User: What is the target, and where does the nanobody sit?

Target: MNKSLITKETILLDFEADSKADAVHRICAHLFLLKKTQDPSGLYRDIIAREEVVSTFAGTHTAIPHTISDYVDEPVLVFARLKDDDFTWNGNDEDVRFIFLLSAPKKDDLKKLRQSQSYVFSSIAQLLGQPKVLDLWLTTEDKQVVLDSLLQAIETNRTITI

Starting nanobody: QVQLVETGGGLVQPGGSLRLSCTASGFNFIMYSMNWVRQAPGKGLEWLSGINGGFNNIYYADSVKGRFTISRDNAKNTLYLQMNSLQPDDTAVYFCARSFQFYFREELDYWGQGTQVTVSS

A model of the two together, with the target as the first chain:
Amino acid sequence: MNKSLITKETILLDFEADSKADAVHRICAHLFLLKKTQDPSGLYRDIIAREEVVSTFAGTHTAIPHTISDYVDEPVLVFARLKDDDFTWNGNDEDVRFIFLLSAPKKDDLKKLRQSQSYVFSSIAQLLGQPKVLDLWLTTEDKQVVLDSLLQAIETNRTITI
Amino acid sequence: QVQLVETGGGLVQPGGSLRLSCTASGFNFIMYSMNWVRQAPGKGLEWLSGINGGFNNIYYADSVKGRFTISRDNAKNTLYLQMNSLQPDDTAVYFCARSFQFYFREELDYWGQGTQVTVSS
Repeated sequence: MNKSLITKETILLDFEADSKADAVHRICAHLFLLKKTQDPSGLYRDIIAREEVVSTFAGTHTAIPHTISDYVDEPVLVFARLKDDDFTWNGNDEDVRFIFLLSAPKKDDLKKLRQSQSYVFSSIAQLLGQPKVLDLWLTTEDKQVVLDSLLQAIETNRTITI
Repeated sequence: QVQLVETGGGLVQPGGSLRLSCTASGFNFIMYSMNWVRQAPGKGLEWLSGINGGFNNIYYADSVKGRFTISRDNAKNTLYLQMNSLQPDDTAVYFCARSFQFYFREELDYWGQGTQVTVSS
């Protein structure tokens, strides 16, 4: 689970962006620099195409842009904490402080792939329900703290959702 | 065995209200998004609304926004649709359908058998 999904290199604690499109572009560019994608423009288009079906604004200061894409070879999760407190996802007045960007490669068994992504989303939902965790995510300067919180929640949900 | 069973349909006068229920079994309800879809006589399927399991986000099609309210009770494994200000063109079979978290409308994997709603004077 934790070897390739999320690492310190995909945790961004001083992230800056002007808009949803800018945020997704910058994260895709970051994934290109990490060699997680060979076509960041293609990945961007796949995420925006998914976003246009139904917005991935999740409430609780959080957006979860995601896609199933030919432009990644392995599943990848990015956590980005917005530096500023006035960033909005859809212009609906609630600020977004956390972006969880999730991409996974196309596979023949889309049900298994979507189920795997659903475990990740459920882990994020559980953490968002804990004010102490939100305060920790807002204030920490240690990427390992964020990484540990996410890996612990994901492992717990994998055990429970049999 | 995944099962979804809709109830609460019936005949109602224009301007009236109905509440539909969908009881789910055979899966971990809170881990999935739930959706309402309808099919009017002679027409295709129309997605109406979706709700994530554990997030604060709810979605509506423009045709029902303001009149219909989706909700869920995770302790009872039950999805609801409150329908207000019903008009004759809301006459349809109403289905509940499951999707993975954040996958709505186009990725519905299990469906109920539907409940008939008829709006007529």

Model: It is a putative phosphotransferase system enzyme IIA component from Gammaproteobacteria, possibly a single domain. The site spans loop residues from V54 to I64, a strand at H66, and helical residues including R50, R114 and F121. Numbering is sequential along each chain, not an antibody scheme. All structures and binding effects here are computed predictions, not measurements.

User: How does the nanobody mutant F55Y/F100Y fare? F55 lies against target A58, I64, F121, A125 and L128, and F100 against target K111, R114, Q115 and S118.

Model: It is predicted to bind worse, so the start remains the baseline. With no reliable placement, contacts cannot explain why.

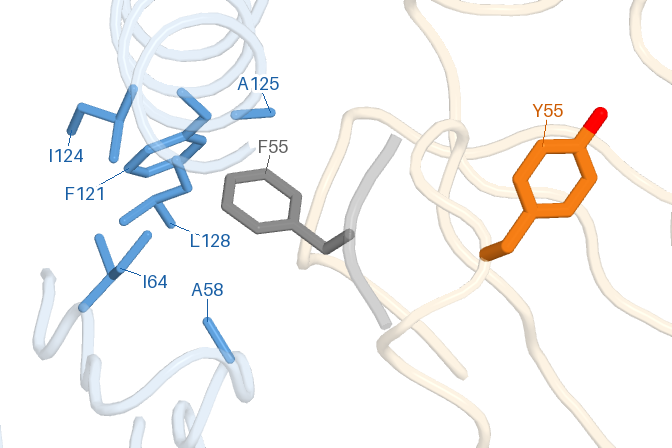
F55Y overlaid on the baseline pose near target F121 and A125, with the old side chain gray, the new orange and target residues blue. These views use one predicted model apiece and draw its polar contacts as dashes; some don't hold up in repeat predictions, and the text doesn't count them.

User: What about F100Y/F104L, where F104 touches target V54?

Model: Predicted binding is improved, making this the baseline. Y100 keeps the old contacts except target S118, and L104 still meets V54. Binder F102 gains a backbone hydrogen bond to target H66, and binder R105 reaches target V53 and V54. CDR3 may settle better, though neither mutation can be credited alone.

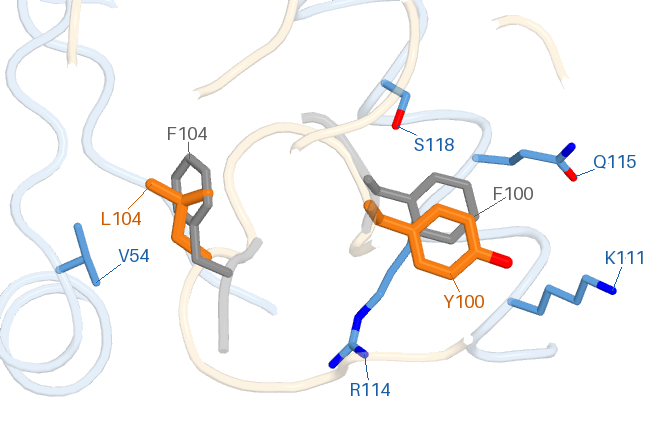
F100Y/F104L beside target V54, K111, R114 and Q115.

User: And Y32N/F55W? Y32 grazes target Q115, while F55 occupies the hydrophobic patch around target F121.

Model: Predicted affinity falls sharply, and the pose is uncertain. Tryptophan may be too bulky, or losing the Y32 ring may matter.

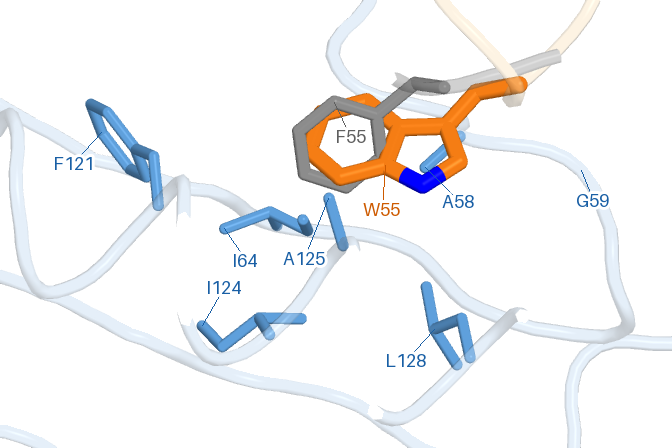
F55W among target A58, I64, F121 and L128.

User: What does F102L/E107D do? F102 contacts target T56, A58, I64, H66 and F121, and E107 forms a salt bridge with target R114.

Model: Predicted affinity rises, and both mutations join the baseline. L102 gives up T56 and A58 but retains backbone hydrogen bonds to target R50 and H66. D107 preserves the salt bridge, while binder R105 loses its hydrogen bond to target V53. Smaller side chains of similar chemistry may fit more comfortably.

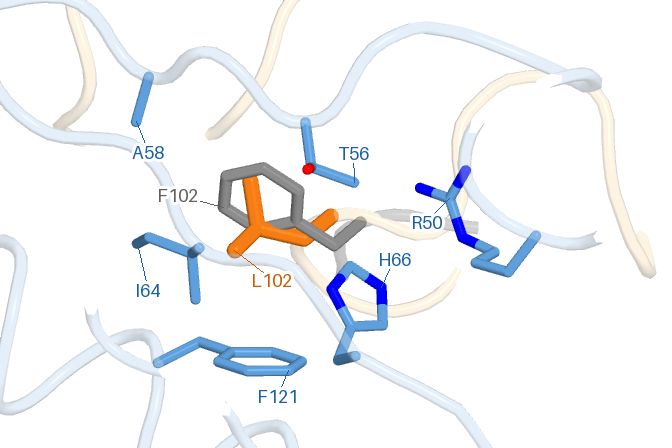
F102L beside target I64, H66 and F121.

User: How about Y59W/Y103I? Y59 touches target V54 and S55 and hydrogen-bonds to the target backbone at S55 and F57. Y103 meets target H66, R114 and Q117, hydrogen-bonding to the last.

Model: This mutant is predicted to bind far worse and cannot be placed reliably. Both mutations remove a hydroxyl, plausibly costing those bonds.

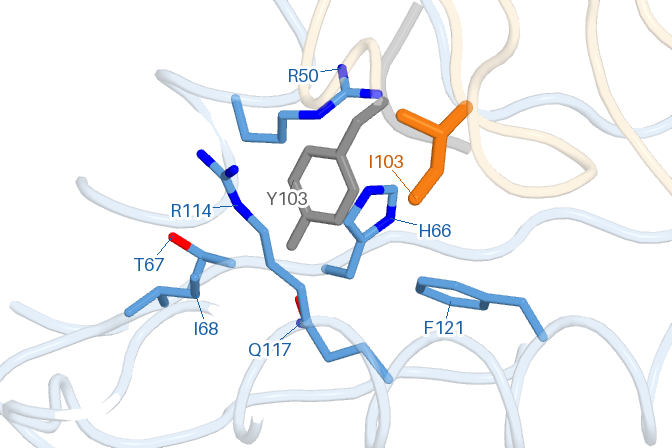
Y103I near target H66, R114 and Q117.

User: And M31H/L104V? M31 rests on target S122, and L104 on target V54.

Model: Predicted binding is reduced. H31 adds a hydrogen bond to S122, but V104 hardly reaches V54. Binder Y59 stops packing against target S55, and binder E106 loses its salt bridge to target R114. These losses may outweigh the new bond.

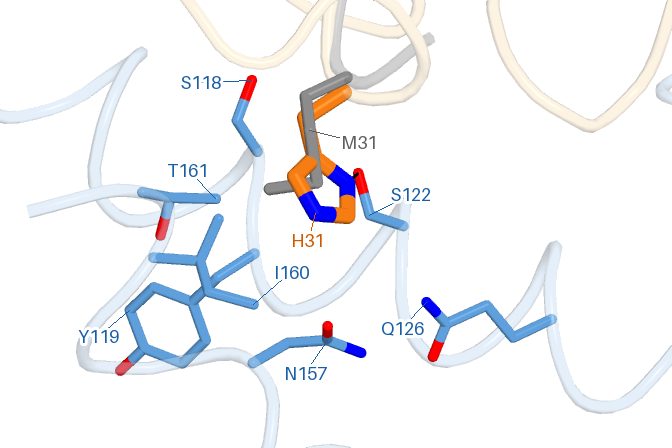
M31H near target Y119 and S122.

User: What about Y59V/Y103Q, replacing the tyrosines that bond to the target's loop backbone and Q117?

Model: Predicted affinity falls steeply, with no dependable pose. Valine's side chain cannot hydrogen-bond, and glutamine probably cannot reproduce a ring's packing.

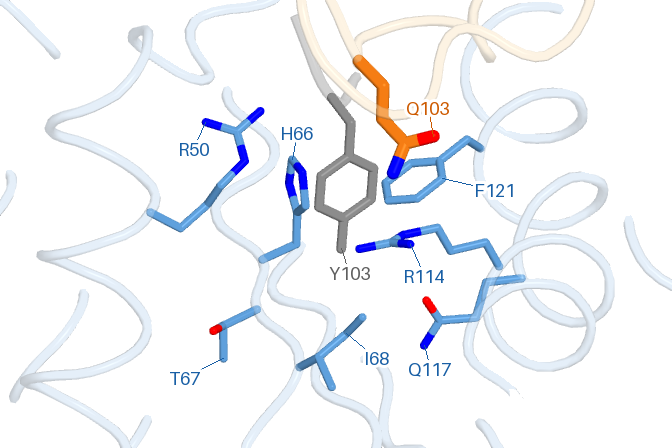
Y103Q near target H66, R114 and Q117.

User: How does N57L/L102I compare? Binder N57 touches target F57 and A58, bonding to the F57 backbone. L102 sits against target I64, H66 and F121.

Model: It is predicted to bind much worse. L57 only skims the loop, and I102 loses I64 and both backbone bonds. Hydrogen bonds from binder N56, Y59 and Q101 also disappear. Isoleucine's branching near the backbone may distort CDR3, though N57L could contribute.

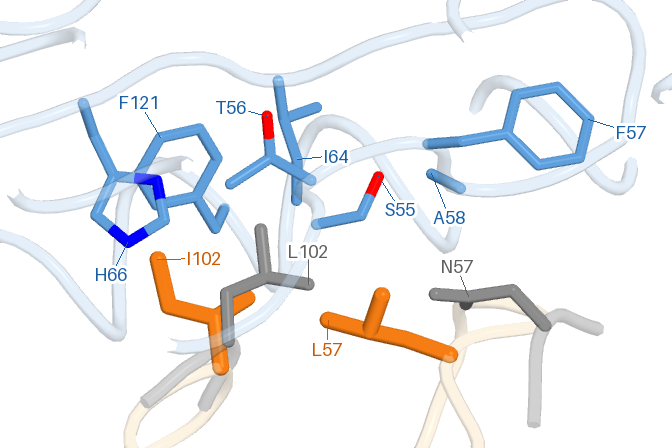
N57L/L102I beside target F57, I64, H66 and F121.

User: And F55Y/I58T? F55 lies in the patch around target F121, while binder I58 has no consistent target contact.

Model: Predicted binding is greatly improved, and this becomes the baseline. Y55 keeps the ring's contacts and adds hydrogen bonds to the target backbone at F121 and A125. T58 makes no lasting contact, and binder Y59 lets go of target S55. The hydroxyl plausibly anchors the ring, but F55Y/F100Y fared worse earlier, so any benefit may depend on T58 or the CDR3 changes.

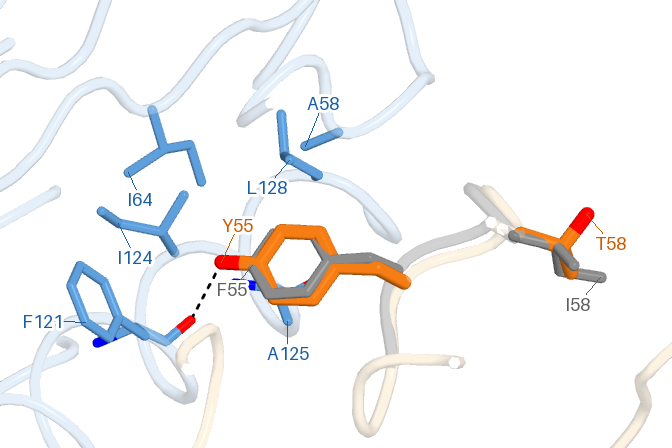
F55Y/I58T with target I64, F121, A125 and L128.

User: What happens with G53K/Y100F? G53 brushes target A125, and Y100 lies along target K111, R114 and Q115.

Model: Predicted binding is greatly reduced, leaving the placement unclear. The start accommodates F100, so crowding by lysine is the likelier cause.

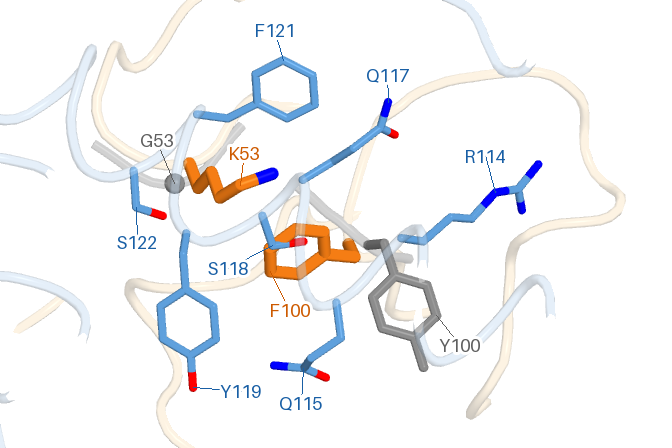
G53K/Y100F overlaid on the baseline pose near target R114, Q115 and S122.

User: And N57P/L104Y? N57 contacts target F57 and A58, and L104 contacts target V54.

Model: The pair is predicted to bind far worse, and no clear pose emerges. Proline may strain CDR2, or tyrosine may suit V54 poorly.

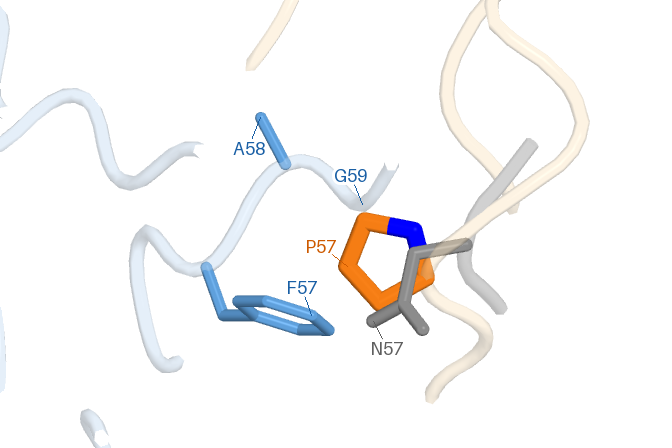
N57P beside target F57, A58 and G59.

User: What about L102R/D107I? L102 nestles against target I64, H66 and F121, and D107 pairs with target R114.

Model: Predicted affinity falls a long way, without a trustworthy pose. The mutations probably bury a charge in a largely hydrophobic spot while removing a salt bridge.

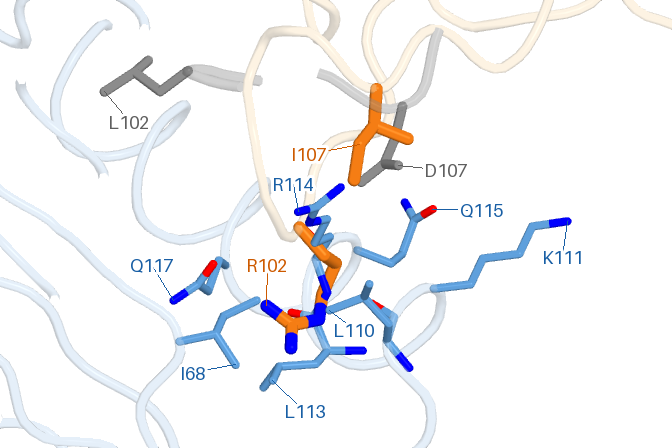
L102R/D107I overlaid on the baseline pose near target L110, K111 and R114.

User: And M31Q/L102R, with M31 touching target Y119 and S122?

Model: Again predicted binding is severely reduced and the placement unresolved. Seeing this twice casts suspicion on R102, although it never appears alone.

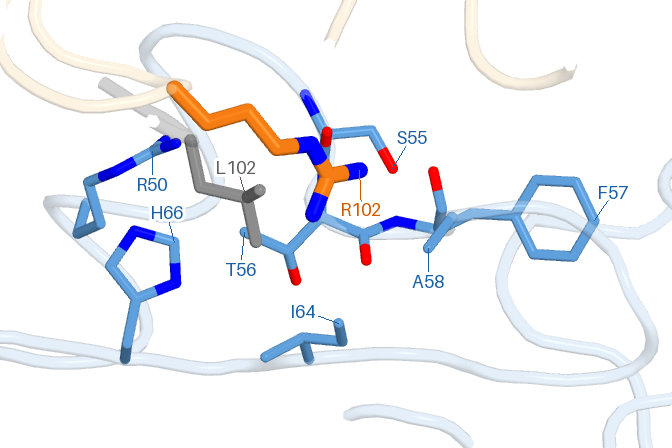
L102R overlaid on the baseline pose near target R50, I64 and H66.

User: How does Y55L/L104D fare? Y55 bonds to the target backbone at F121 and A125, and L104 covers target V54.

Model: It is predicted to bind much worse, with no convincing arrangement. Leucine cannot supply tyrosine's hydrogen bonds, and aspartate is probably a poor partner for valine.

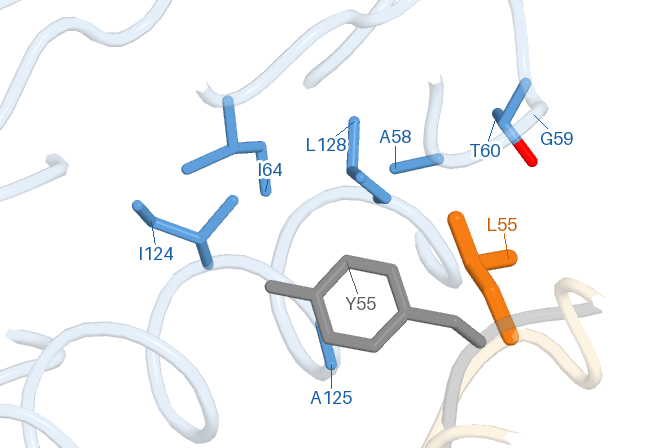
Y55L overlaid on the baseline pose near target I64, A125 and L128.

User: And Q101I/L102F? Q101 touches target S118 and F121 and hydrogen-bonds to S118 and S122. L102 also meets F121, plus target I64 and H66.

Model: Predicted affinity falls sharply. I101 keeps its backbone bond to S118 but loses the S122 bond. F102 regains target T56 and A58 but loses the H66 bond. Binder Y32 and W47 also lose interactions with target Q115 and V54, respectively. Earlier baselines tolerate F102, so losing glutamine may matter more.

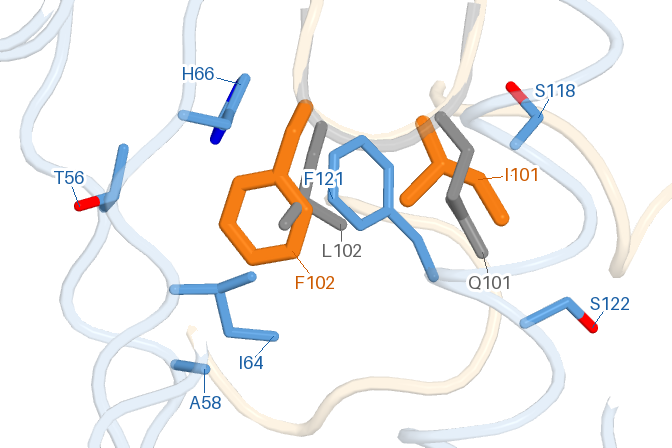
Q101I/L102F beside target H66, S118, F121 and S122.

User: Which design is best overall, and what does this target want?

Model: F55Y/I58T/F100Y/F102L/F104L/E107D ranks highest and is predicted to bind far better than the start, with a confidently modelled interface.

Its sequence: QVQLVETGGGLVQPGGSLRLSCTASGFNFIMYSMNWVRQAPGKGLEWLSGINGGYNNTYYADSVKGRFTISRDNAKNTLYLQMNSLQPDDTAVYFCARSYQLYLREDLDYWGQGTQVTVSS

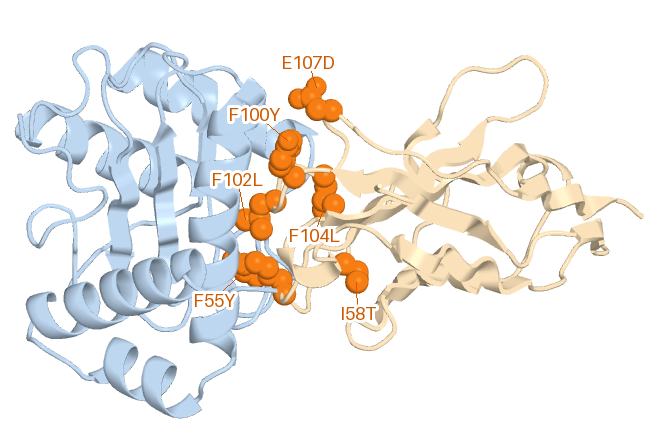
The whole final complex, with the target pale blue, the binder pale orange and side chains differing from the start as orange spheres.

The predictions favor hydrophobic packing around target I64 and F121, supplied by binder Y55, which also bonds to the helix backbone, and L102, whose backbone bonds to target R50 and H66. Around that core they favor hydrogen-bonding side chains: binder Y59 for the target F57 backbone, Q101 for target S122, and Y103 for target Q117. Binder L104 offers a nonpolar partner for target V54, while aromatic Y100 and acidic E106 and D107 engage target R114.

They disfavor charge at binder positions 102 and 104, extra bulk at 53 and 55, leucine or proline at 57, and replacing Y59, Q101 or Y103. Because the mutations come in pairs, each single-position preference remains an inference.